Shaping a minibinder against a GrpB family protein

The starting design is a helical minibinder of 73 residues, modelled against a GrpB family protein from Bacillota.

Target sequence: MKVVVTEYNPQWPALFEAEAAHLRRVFGSELLQIHHIGSTSVPGLQAKPIIDIMPVVADIRAVDKLTEKMVELGYEALGEYGIPGRRYFRKGGENRTHHVHVFEVGSADAQRHLAFRDFLRAHPDEATRYGDLKASLARQYPDNIEAYMDGKQEYIQRVEGEALGWVSRS

Starting design: MKTLFQALKELKKELKEEAKYFKDDEEFQKIKKMTEILYDAVQINGPLGLSPEAKKQYARIRRMLFNLKHKSY

Folding the sequences together gives this model.
Amino acid sequence: MKVVVTEYNPQWPALFEAEAAHLRRVFGSELLQIHHIGSTSVPGLQAKPIIDIMPVVADIRAVDKLTEKMVELGYEALGEYGIPGRRYFRKGGENRTHHVHVFEVGSADAQRHLAFRDFLRAHPDEATRYGDLKASLARQYPDNIEAYMDGKQEYIQRVEGEALGWVSRS
Amino acid sequence: MKTLFQALKELKKELKEEAKYFKDDEEFQKIKKMTEILYDAVQINGPLGLSPEAKKQYARIRRMLFNLKHKSY
């Protein structure tokens, strides 16, 4: 798999909003919240140009009834795809454009995604450091996703811990 | 500290070695498939592969492998 990291694209929020409008129609009354998450949700953060979207729903099992509508939007429905209590969808095949991560309200994983996003939004120096790390790893390992992921893990783990502590105190 | 991603890489290597003892075992094949899916999920979810639910799934896979390896005596 090729590793692609680009400069922050100010169009990413608009790409999120465009897709979120479609998802809101699909999810209807099941949808409690919908969030732009991941690195493209942080202004100034260098990232893979994949829009990560997190719908939060009242009942995760009700999402299974939406599979046909999600496929009609161009998504591949992957069920939990390894993460219990999640419903995962992806769009764009090998030229991935969107990931949709559906969680039930109260999910710890939803909180981790939001804490990480909100922390980096509030700490531009950390966002710059993370972006520079990712860009450096992508240049060093352009065809080795495993090495790219390895290089990020310690930073992510430390920052996620800081983010969770930060949101609980603020 | 070992990340979930690193732990999954080690598990994949272990499963390659265990295949010579369990290659036709249905439970072993399920363990392999679950491991491959979780490994890919951590990669696809990008920078937050520290999911508590993913860690629980990893622990489940390890328990299944342990039970398989220790049921035959």

In helix 1, binder F5 rests on target E146, M149, D150 and Q153, while binder K9 forms a salt bridge with target D150. Helix 2 gathers around target Y81, with binder I44 also reaching target Y88 and H99. Further along, binder L50 lies against target I156, Q157 and E160, and binder S51 hydrogen-bonds to target D109. All structures and binding outcomes here are computational estimates, and none has been measured.

1. What does the mutation A54->K do in the binder's helix 4? Predicted affinity decreases sharply. Alanine only grazes target I83, and with lysine the binder has no reliable placement. A long, charged side chain may not fit beside this target loop. The starting sequence remains the working design.

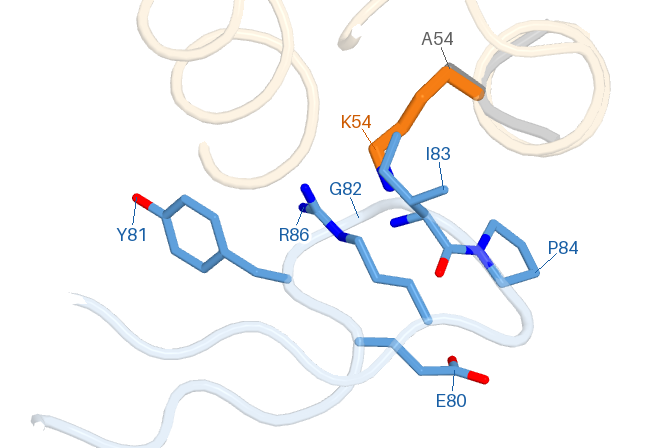
A54->K overlaid on the earlier pose near target I83 and P84, with the old side chain gray, the new one orange and target residues blue. Only one of the repeated predictions is pictured each time, with dashes for its possible hydrogen bonds; the description keeps to bonds found in a majority of the models.

2. How does A54->P fare at the same position? It is strongly disfavored by the calculation and is dropped. The light touch on target I83 gives way to an uncertain docking. Proline lacks a backbone amide hydrogen and could distort helix 4, or its ring could crowd the target.

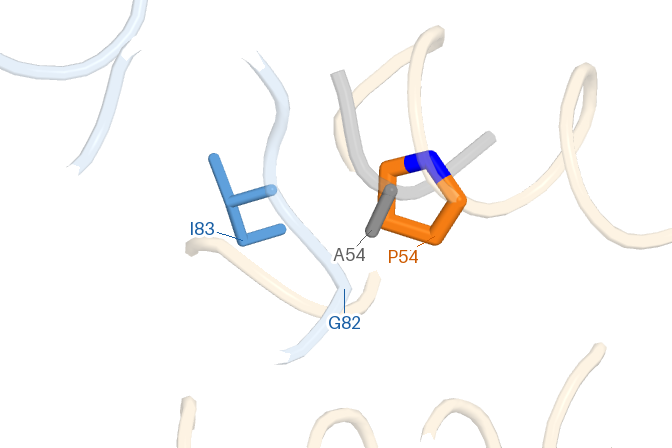
A54->P beside target G82 and I83.

3. What follows from Y39->W + S51->T + E53->R? The modelled interaction gets much weaker, so none is kept. Originally, binder S51 bonds to target D109, binder Y39 brushes target E146, and binder E53 skims target I83, P84 and D109. The variant has no dependable pose, and the effects of added bulk and reversed charge cannot be separated.

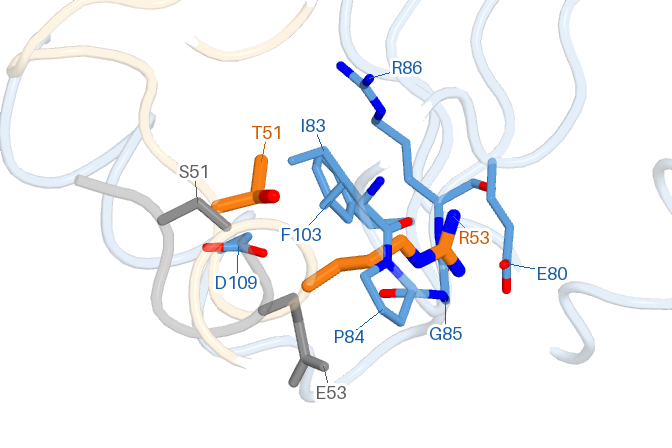
E53->R and S51->T overlaid on the earlier pose near target I83, P84 and D109.

4. What about S51->E alone? This step is far inferior by the score, and serine stays. Its hydroxyl hydrogen-bonds to target D109, whereas glutamate yields no convincing complex. A likely reason is that a short hydrogen-bond donor suits this spot, while a longer, negative side chain repels the aspartate.

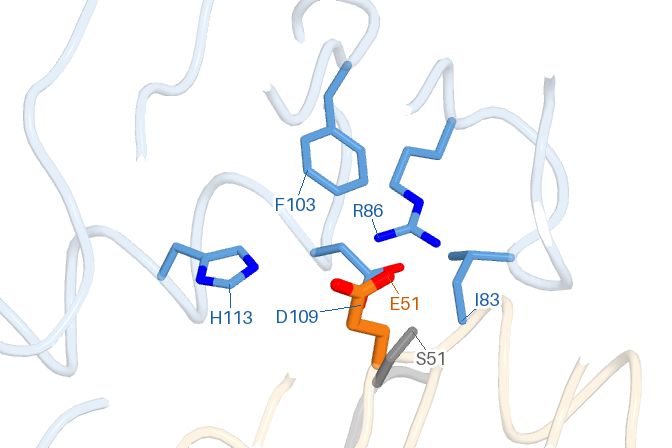
S51->E overlaid on the earlier pose near target R86, D109 and H113.

5. How does the binder respond to L38->N in helix 2? Predicted affinity decreases steeply, so leucine is retained. It lies against target G82, and with asparagine the binding arrangement becomes uncertain. Leucine plausibly covers the exposed glycine backbone in a way that a shorter, polar amide cannot.

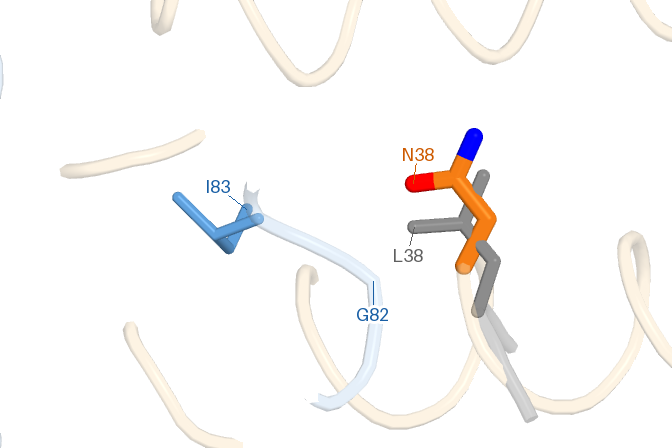
L38->N near target G82 and I83.

6. What is the effect of Q43->Y? The modelled interaction is essentially unchanged, and the working design keeps glutamine. Contact shifts from target I145 to target E146, while binder I44 loses its packing against target Y88. The position seems able to accommodate a ring, trading one contact for another.

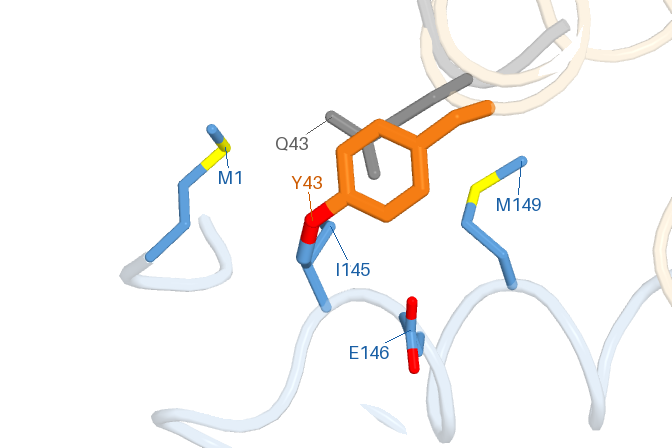
Q43->Y among target I145, E146 and M149.

7. What happens with A54->V? The calculation disfavors it heavily, and alanine stays. Valine might seem a natural partner for target I83, which alanine only just reaches, yet no trustworthy pose emerges. Together with lysine and proline, this suggests that the position has room only for a small residue.

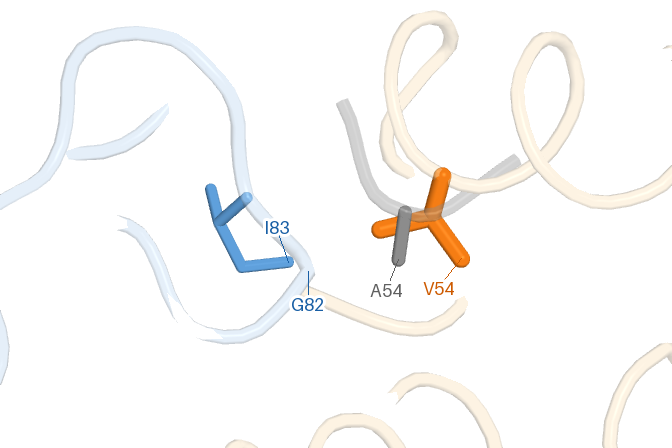
A54->V next to target G82 and I83.

8. How does I44->V + P52->M + A54->V compare with the working design? It is far inferior by the score and is set aside. Binder I44 had contacted target Y81, Y88 and H99, and binder P52 target R112; now the binder cannot be placed with confidence. A54->V is damaging by itself, so little can be concluded about its companions.

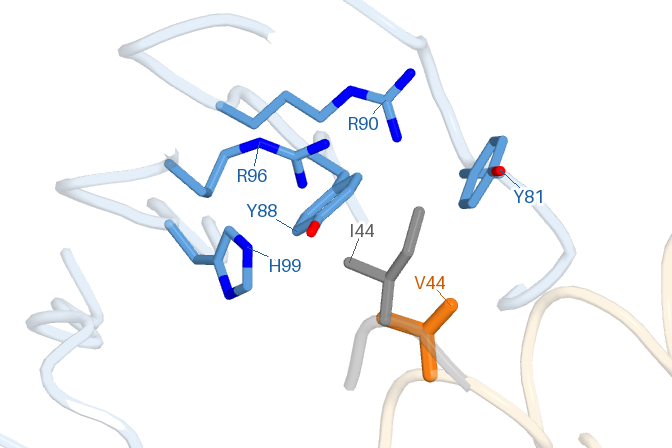
I44->V facing target Y81, Y88 and H99.

9. Where does Q43->N + L50->Y + A54->V lead? Predicted affinity decreases greatly, leaving the working design as it is. Binder Q43 had touched target I145, and binder L50 target I156, Q157 and E160, but the variant's contacts are unresolved. Again A54->V could suffice to explain the loss, so tyrosine at binder position 50 remains an open question.

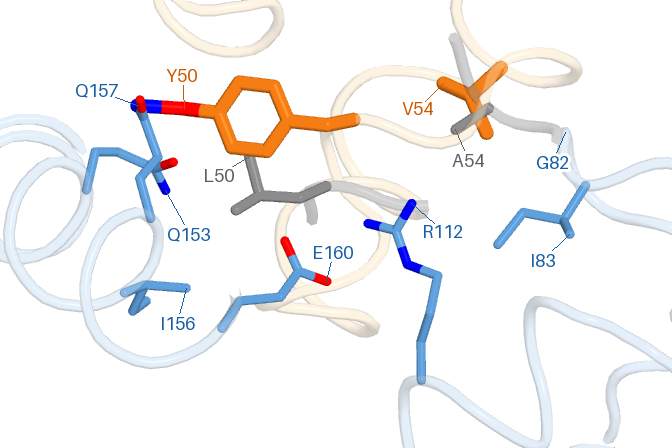
L50->Y and A54->V with target G82, I83, I156, Q157 and E160.

10. What does G46->E do in helix 3? The modelled interaction gets stronger, and the mutation enters the working design. Glycine made no consistent contact, whereas glutamate forms a salt bridge with target K152 and a hydrogen bond to target Y130. These partners suit a carboxylate and apparently outweigh the packing lost between binder L48 and target H113, and between binder P52 and target R112.

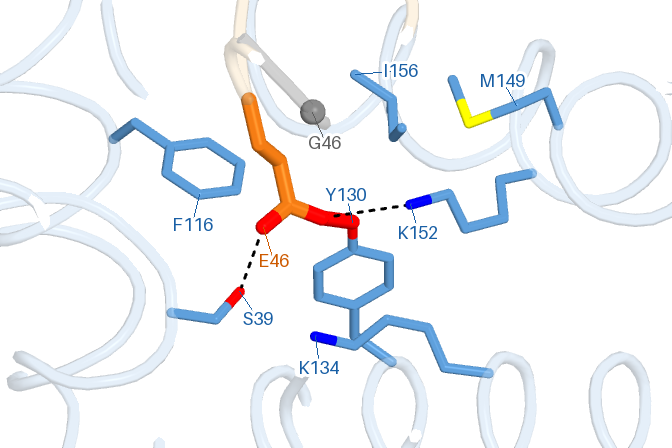
G46->E near target Y130 and K152.

11. With E46 in place, what comes of F5->N + L38->Y + S51->Y? The combination is strongly disfavored by the calculation and is discarded. It replaces the ring lying across target M149 and its neighbors, the leucine on target G82 and the serine bonded to target D109. No credible pose remains, and any of the three could be responsible.

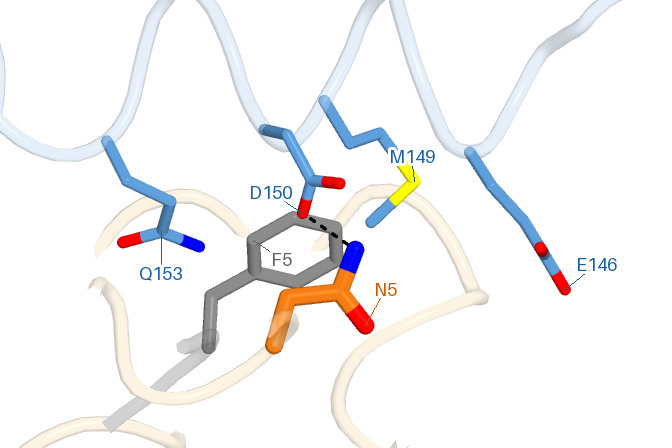
F5->N beside target E146, M149, D150 and Q153.

12. What if the only mutation is F5->L? Predicted affinity decreases, so phenylalanine stays. Leucine holds on to target M149 and Q153 but loses E146 and D150. The broad ring probably covers this helix more fully, and new contacts from binder A41 to target I83 and binder P52 to target R112 do not compensate.

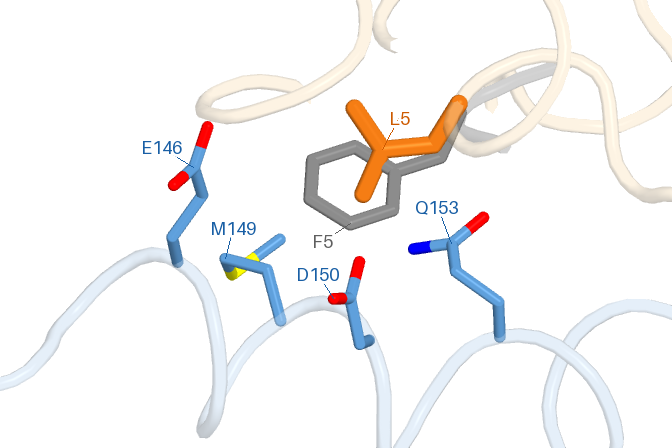
F5->L beside target E146, M149, D150 and Q153.

13. How does P47->Q play out? It is favored by the calculation and joins E46 in the working design. Proline touched target F116 and E160, with a backbone hydrogen bond to target R112. Glutamine keeps that bond, lies against target R112, H113 and F116, and adds hydrogen bonds to target H113, E160 and the R112 backbone. Its amide, both donor and acceptor, appears well matched to this polar patch, though packing also shifts elsewhere.

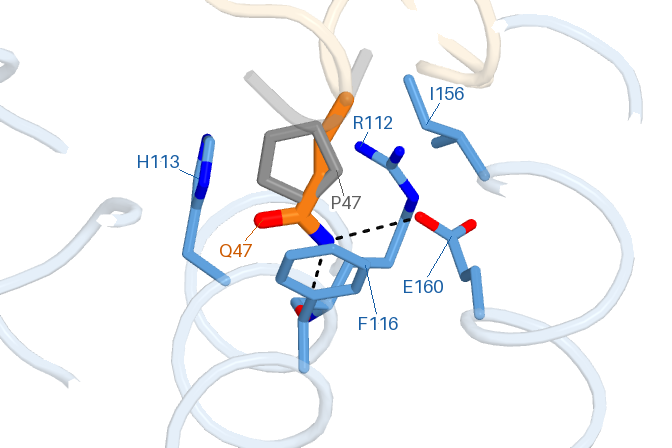
P47->Q among target R112, H113, F116 and E160.

14. What results from K9->E + I44->V + A54->M? The modelled interaction gets far weaker, and none is carried forward. No reliable complex is left to inspect. Glutamate could repel target D150, lysine's former partner; valine could fall short of target Y81, Y88 and H99; and methionine could crowd target I83. This step cannot distinguish among them.

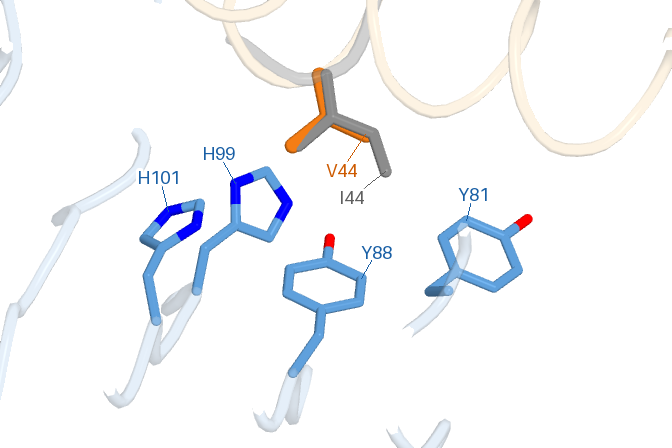
I44->V near target Y81, Y88, H99 and H101.

15. What does A41->S + N45->M + Q57->N bring? The variant is superior by the score, and all three mutations are kept. Binder A41 rested on target Y81 and I83; serine keeps the I83 contact and hydrogen-bonds to target R86 and the Y81 backbone. Binder N45 had come to make only glancing contacts, whereas methionine settles against target I37, D52, H101 and H113. Binder N57 retains glutamine's contact with target P84 and adds a hydrogen bond to the target G82 backbone. Fuller packing and new bonds may together offset losses elsewhere, including binder L38 on target G82 and binder I44 on target Y81, but no single mutation can take the credit.

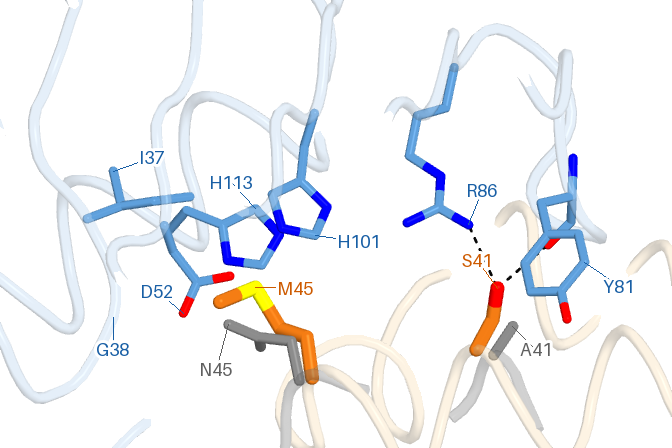
N45->M and A41->S with target I37, D52, Y81, R86, H101 and H113.

The best design carries A41->S + N45->M + G46->E + P47->Q + Q57->N. Its interface is confidently modelled, and its predicted affinity is far above that of the start.

Final design: MKTLFQALKELKKELKEEAKYFKDDEEFQKIKKMTEILYDSVQIMEQLGLSPEAKKNYARIRRMLFNLKHKSY

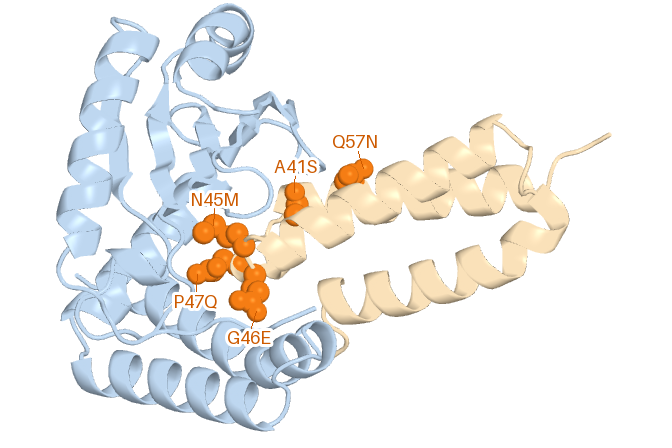
The whole final complex, with the target pale blue, the binder pale orange and side chains that differ from the start as orange spheres.

Against this target, the predictions favor an acidic side chain at binder position 46, facing target K152, and glutamine at 47, beside target R112 and F116, although its side-chain hydrogen bonds do not persist in the final model. As a group, they also favor small hydrogen-bonding residues at binder positions 41 and 57, along the target's Y81 to R86 loop, with a flexible hydrophobic residue at 45. Binder K9, I44 and L50 supply a salt bridge and packing, though none is tested alone.

Among the binder's original residues, the predictions favor keeping the aromatic ring at 5, leucine at 38, serine at 51 and alanine at 54. They argue against shrinking F5, making L38 polar, placing an acid opposite target D109 or enlarging A54, whose faint contact is a poor guide to how little change it tolerates.